User: The target is the terminase small subunit from Bacilli.

Target sequence: MDMIVGTQQLADVIGKTPKWVNTLTRDGVLEQISRGKYDLANNVQRYIKYAQHLSDNTDIDYNEEKALHERAKRKIAELDLAEKELSLIQIDEVVKIIERMVGLFKARCLTIPSKVSPLLQFETEMPVIVGILQKEIKEALQELADHYTNFAEKGTVEPTGEEHEPETS

Starting binder: SDFSEEMREEVEEAIEDAVETIRKLIKKLKKNKYGSPEAVKALLGEINKIMTSFLRAFFKVLAKAVRER

Reply: Every structure and every statement about binding here comes from computation, with no experimental measurement behind it.

User: The first round mutates the binder with F3→L. What happens?

Reply: F3, in the first helix, rests against the target's S117 and Q121. Predicted binding is essentially unchanged, so the starting design remains the parent. Leucine keeps S117 and trades Q121 for L120, suggesting that an aromatic ring is optional here.

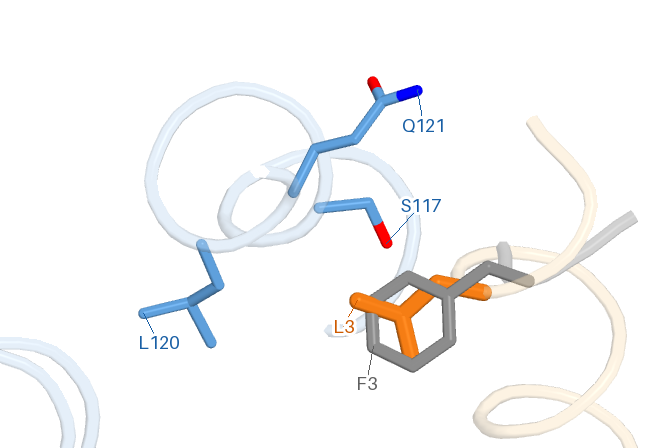
F3→L beside target S117, L120 and Q121, with the old side chain gray, the new one orange and target residues blue. Here and below, any dashes link polar atoms that lie close in one sampled model; the text goes by what most predictions agree on, which may be fewer bonds.

User: What about V11→R, I26→L and F59→H together?

Reply: V11 touches target P113, I26 meets V95 and I98, and F59, in the second helix, meets L133 and I137. Predicted affinity decreases sharply, and the parent stays. No reliable complex emerges. Arginine and histidine bring polar groups to hydrophobic contacts, a plausible cost, though no mutation can be singled out.

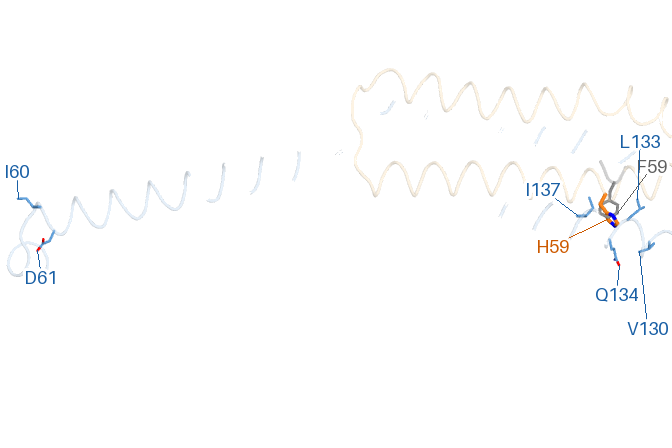
F59→H with target V130, L133, Q134 and I137.

User: And K41→I?

Reply: K41, in the second helix, has no lasting contact with the target. The mutation is expected to hurt and is dropped. Isoleucine finds no partner either, while binder F58 loses target I137. The contacts do not explain how that effect arises.

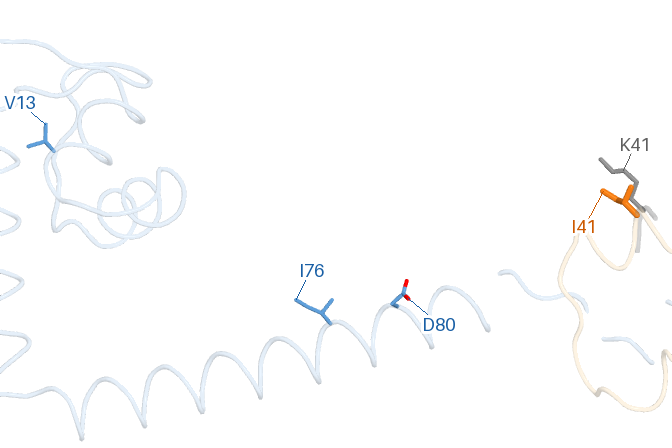
K41→I with target V13, I76 and D80.

User: Next come E38→L, K49→R and M51→E.

Reply: All lie in the second helix, where only M51 of the three steadily touches the target, at F105 and L144. The combination is predicted to weaken binding greatly and is discarded. The binder's placement becomes uncertain. Burying glutamate among hydrophobic side chains is the likeliest cause, although that mutation is not tested alone.

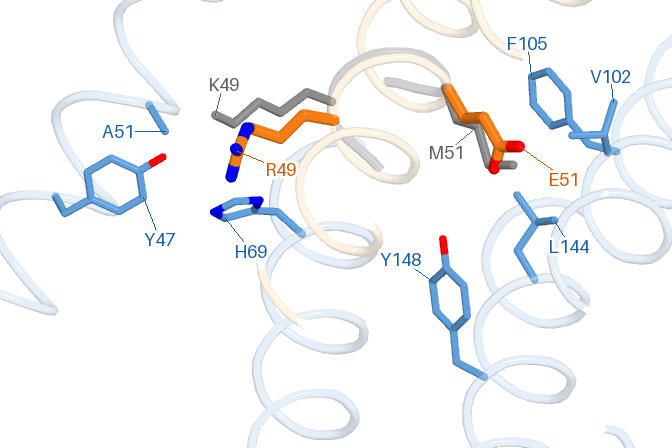
M51→E and K49→R laid onto the parent's pose, near target F105, L144 and Y148.

User: How do V11→I, I26→R and R69→K fare?

Reply: V11 lies against target P113 and I26 against V95 and I98, while the binder's terminal R69 hydrogen-bonds to the backbone of target L120 and E123. Predicted binding is much weaker, so none is kept. With no dependable structure, I can only infer that arginine suits I26's nonpolar site poorly, or that lysine cannot reproduce R69's bonds.

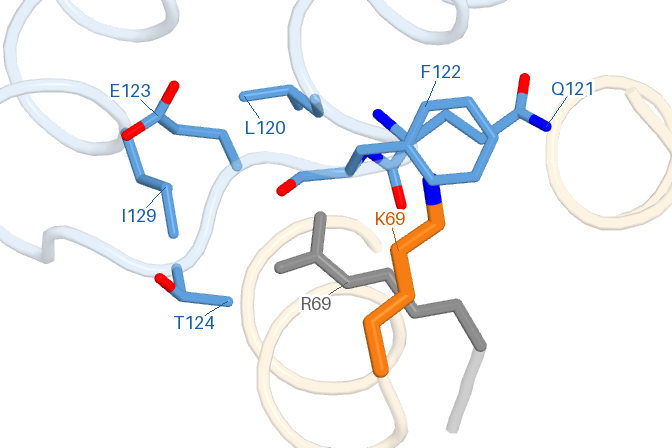
R69→K laid onto the parent's pose, near target L120, Q121 and E123.

User: What does E9→Q do?

Reply: E9, in the first helix, has no steady target partner. Predicted affinity holds level, and the parent is unchanged. Glutamine also stays clear, so this charge seems dispensable. Elsewhere, binder V11 picks up target C109 and binder F59 picks up V130, without evident benefit.

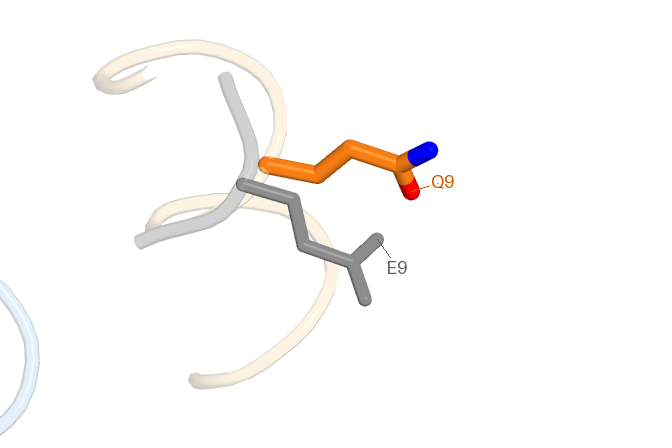
E9→Q, with no target residue close enough to draw.

User: Now N32→G, R56→E and F58→L?

Reply: N32, in the connecting loop, grazes target I91. R56 makes no regular contact, and F58 sits against target I112 and I137. The set is expected neither to help nor to hurt, and is left behind. G32 still skims I91, E56 stays free, and L58 only brushes target C109 and I112. The ring at 58 appears expendable in this combination.

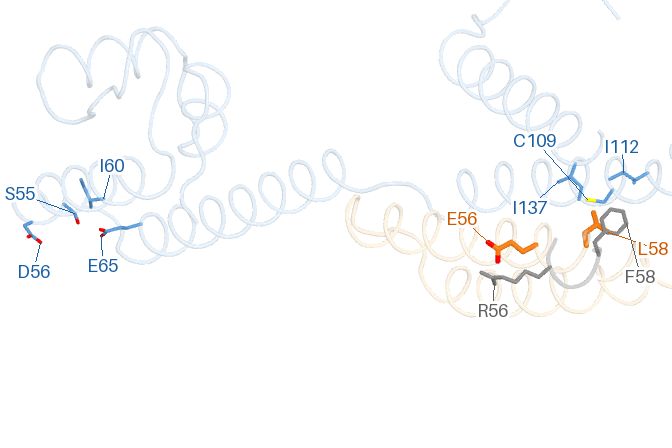
F58→L and R56→E, with target residues including C109, I112 and I137.

User: What follows from N32→H, V40→S and R69→N?

Reply: N32 is at the fringe of target I91, V40 nestles against I89 and V94, and R69 bonds to the backbone of L120 and E123. Predicted affinity decreases steeply, so the parent stands. The complex cannot be modelled reliably. Serine gives up hydrophobic surface and asparagine lacks arginine's reach; either could be responsible.

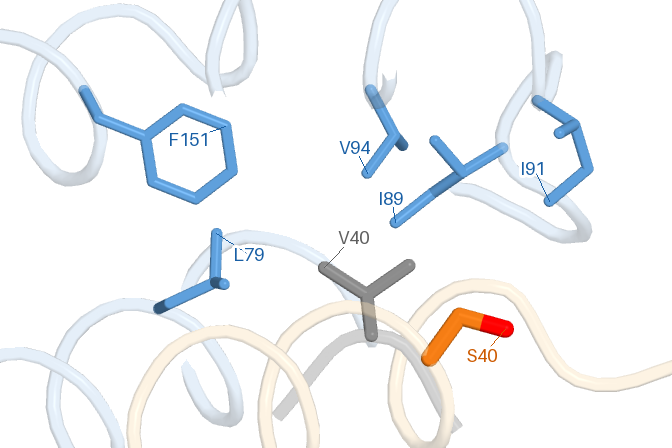
V40→S laid onto the parent's pose, near target I89, V94 and F151.

User: And E38→L on its own?

Reply: E38, early in the second helix, does not steadily touch the target. This mutation is predicted to strengthen binding, and the variant becomes the parent. Leucine makes no lasting contact itself, but binder M7, V11 and M51 gain target V116, C109 and M101, respectively. The benefit seems indirect, perhaps a change in how the helices settle. It also points suspicion for round four toward the other mutations.

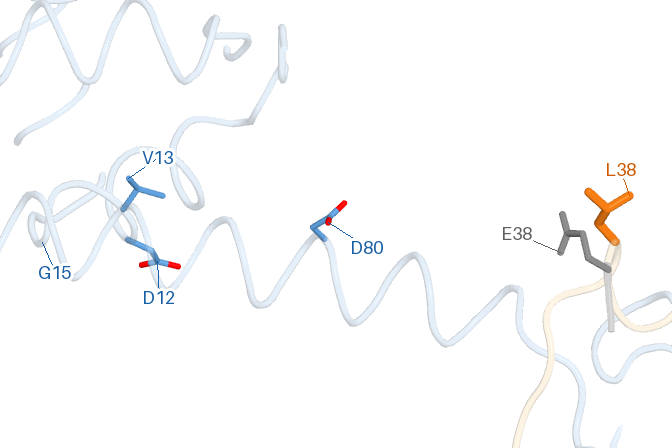
E38→L with target D12, V13, G15 and D80.

User: What happens with I15→W?

Reply: I15, midway along the first helix, fits against target K106, C109 and L110. The swap is expected to hurt badly and is not kept. Tryptophan touches target V102 and K106 instead, while binder M7 loses P113 and V116, and F3 loses S117. Despite some gains along the second helix, the bulky ring probably pries the start of the first away.

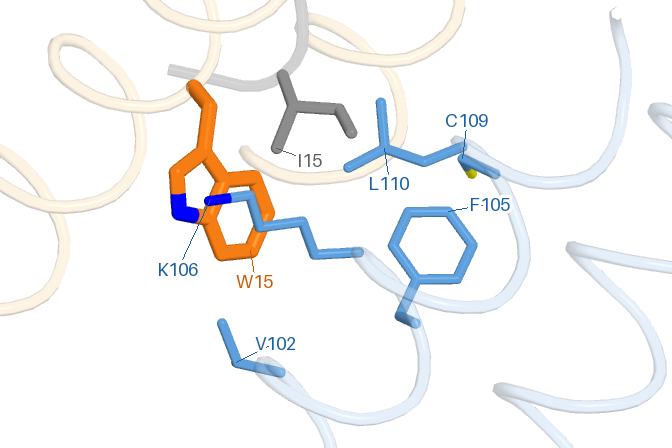
I15→W with target V102, F105, K106, C109 and L110.

User: How about Y34→W?

Reply: Y34, in the loop, lies along target L88 and Q90. Predicted binding is about the same, so tyrosine stays. Tryptophan keeps those neighbors and adds target I89, suggesting room for a larger ring but little reward for it.

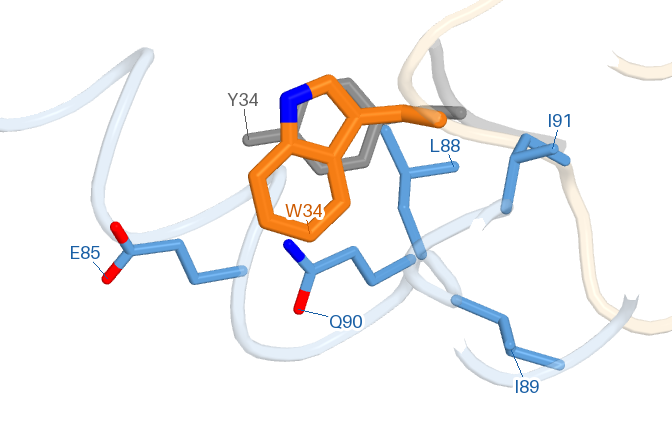
Y34→W with target L88, I89 and Q90.

User: And L44→E?

Reply: In the current parent, L44 in the second helix contacts target I98. Predicted binding is far weaker, and the mutation is discarded. No trustworthy arrangement is found, probably because glutamate would have to shed water to occupy a hydrophobic site.

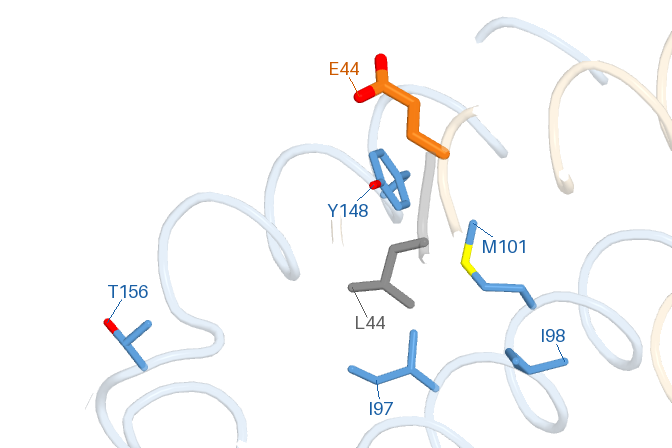
L44→E with target I97, I98, M101 and Y148.

User: The next round combines F3→L, S4→A and L44→R.

Reply: F3 now touches target S117 and L120, S4 lightly meets P113, S114 and S117, and L44 contacts I98. Together they are predicted to weaken binding severely, so the parent is retained. The pose is again unresolved. F3→L was tolerated earlier, and both charges at 44 accompany large losses, making arginine the main suspect, though S4→A may contribute.

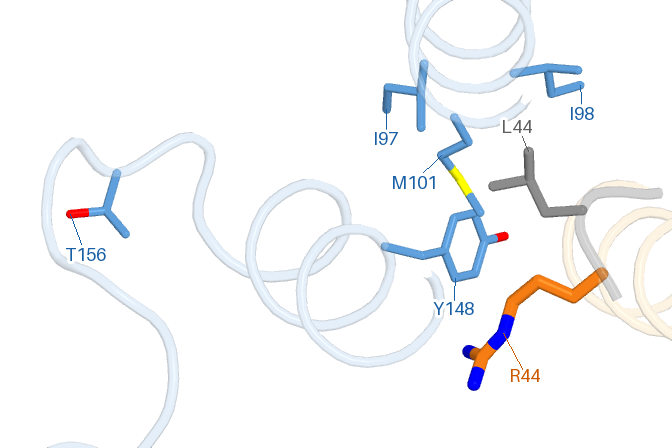
L44→R with target I97, I98, M101 and Y148.

User: What about F3→Y, V19→L and F58→L?

Reply: F3 rests on target S117 and L120, V19 in the first helix just reaches V102, and F58 contacts C109 and I112. Predicted affinity increases, and all three enter the new parent. L19 lies against target K106, while Y3 and L58 make only glancing contacts. Binder I15 gains target F105 but loses L110, M51 gains V102, and L55 gains C109. The middle of the interface may fit more snugly, but the credit cannot be divided.

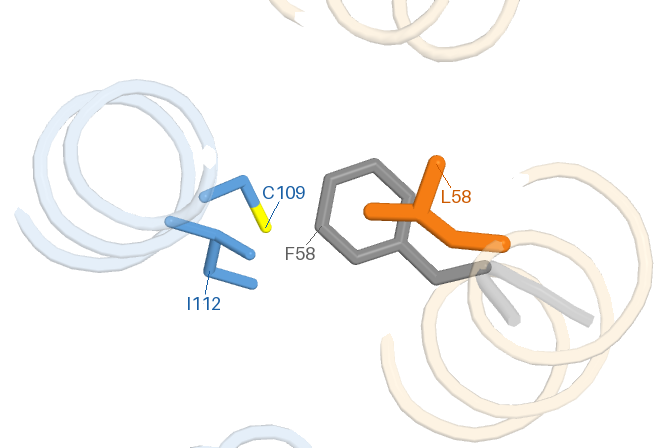
F58→L with target C109 and I112.

User: What is the effect of L62→A?

Reply: L62, late in the second helix, leans on target L133. Trimming it is expected to hurt a great deal, so leucine stays. The model no longer places the binder with any certainty. Alanine is presumably too short to maintain this hydrophobic contact.

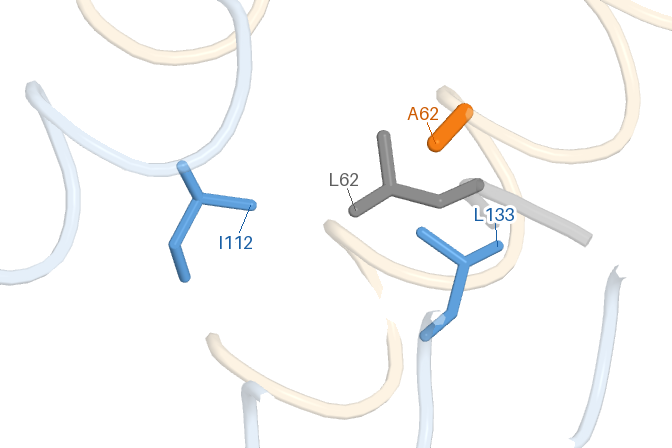
L62→A with target I112 and L133.

User: And P37→I with N48→L?

Reply: P37, at the start of the second helix, touches target I89, and N48 touches Y148. Predicted affinity decreases, and the pair is dropped. L48 keeps Y148 and adds target L144, but I37 merely grazes S87, and binder V40 trades I89 for F151. Losing the hold on target I89 may outweigh the gains, though neither mutation is isolated.

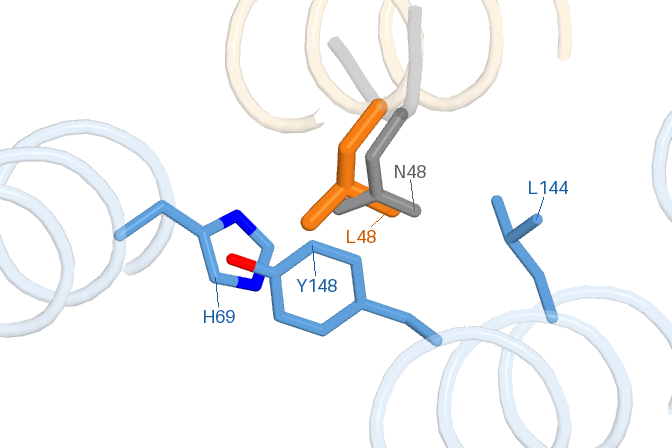
N48→L with target H69, L144 and Y148, the old binder laid onto the new pose.

User: How do L44→M and F59→L fare?

Reply: L44 contacts target I98, and F59 sits among V130, L133 and Q134. Predicted binding is stronger, making this variant the parent. M44 keeps I98 and reaches target F151, while L59 keeps phenylalanine's neighbors and adds I137. Flexible, uncharged side chains may follow these surfaces better, although either mutation could account for the gain.

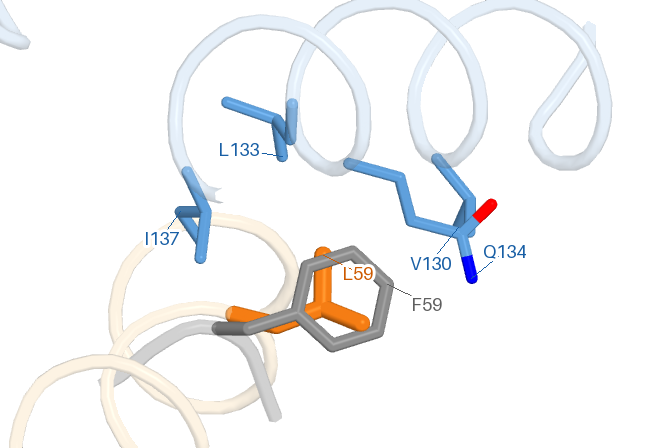
F59→L with target V130, L133, Q134 and I137.

User: What does K30→R do?

Reply: K30, at the end of the first helix, rests against target V95. Predicted affinity shows no real change, and lysine stays. Arginine keeps V95 and forms a salt bridge with target E99, whose value may be offset by competition with water.

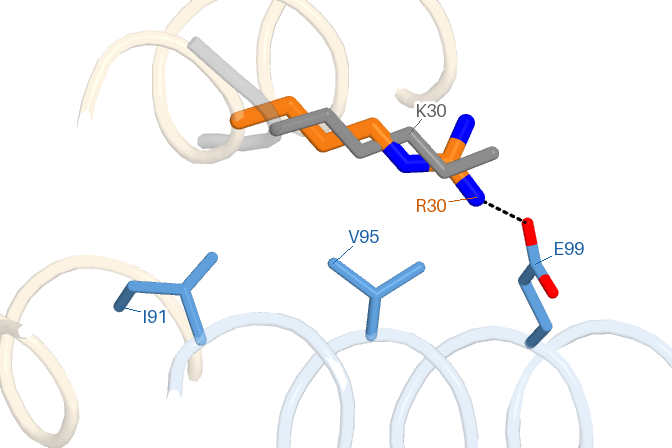
K30→R with target I91, V95 and E99.

User: And Y3→L with K33→A?

Reply: Y3 skims target S117, and K33 in the loop makes a backbone-to-backbone hydrogen bond with I91. The pair leaves predicted binding much as it was and is not adopted. L3 contacts target S117 and L120, and A33 preserves the bond, which does not involve the side chain.

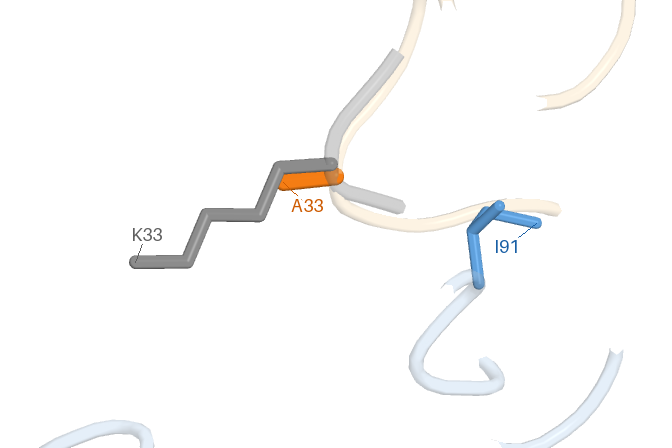
K33→A with target I91.

User: Which design comes out best overall?

Reply: The parent from round seventeen, carrying F3→Y, V19→L, E38→L, L44→M, F58→L and F59→L. Its predicted binding is far stronger than the starting design's, and its interface is modelled with confidence.

Final binder: SDYSEEMREEVEEAIEDALETIRKLIKKLKKNKYGSPLAVKALMGEINKIMTSFLRALLKVLAKAVRER

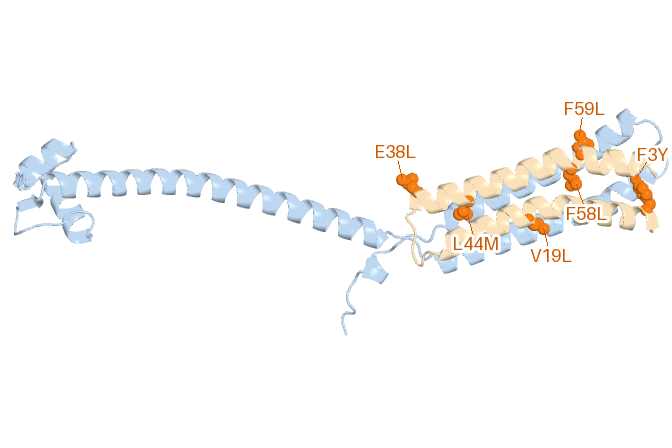
The whole final complex, with the target pale blue, the binder pale orange and side chains that differ from the start as orange spheres.

User: What does this target want from a binder?

Reply: The predictions favor two helices presenting a long hydrophobic face. On the binder's first helix, medium-sized nonpolar side chains at 7, 11, 15, 22 and 26 follow the target from V116 to V95. On the second, V40 meets target I89 and V94, M44 meets I98 and F151, M51 and L55 cover F105 and L144, and leucines at 59 and 62 hold L133.

At the edges, the binder's loop bonds through its backbone to target I89 and I91, beside binder P37, and R69 bonds to the backbone of target L120 and E123. These seem worth preserving, though P37 and R69 change only alongside other mutations. Leucine is favored at binder position 38 despite making no steady contact, while 3, 9, 30, 33 and 34 tolerate the substitutions tried.

The clearest things to avoid in the binder are charge at 44, tryptophan at 15, alanine at 62 and, less severely, isoleucine at 41. Combined mutations also suggest keeping polar or charged groups away from 11, 26, 40, 51 and 59.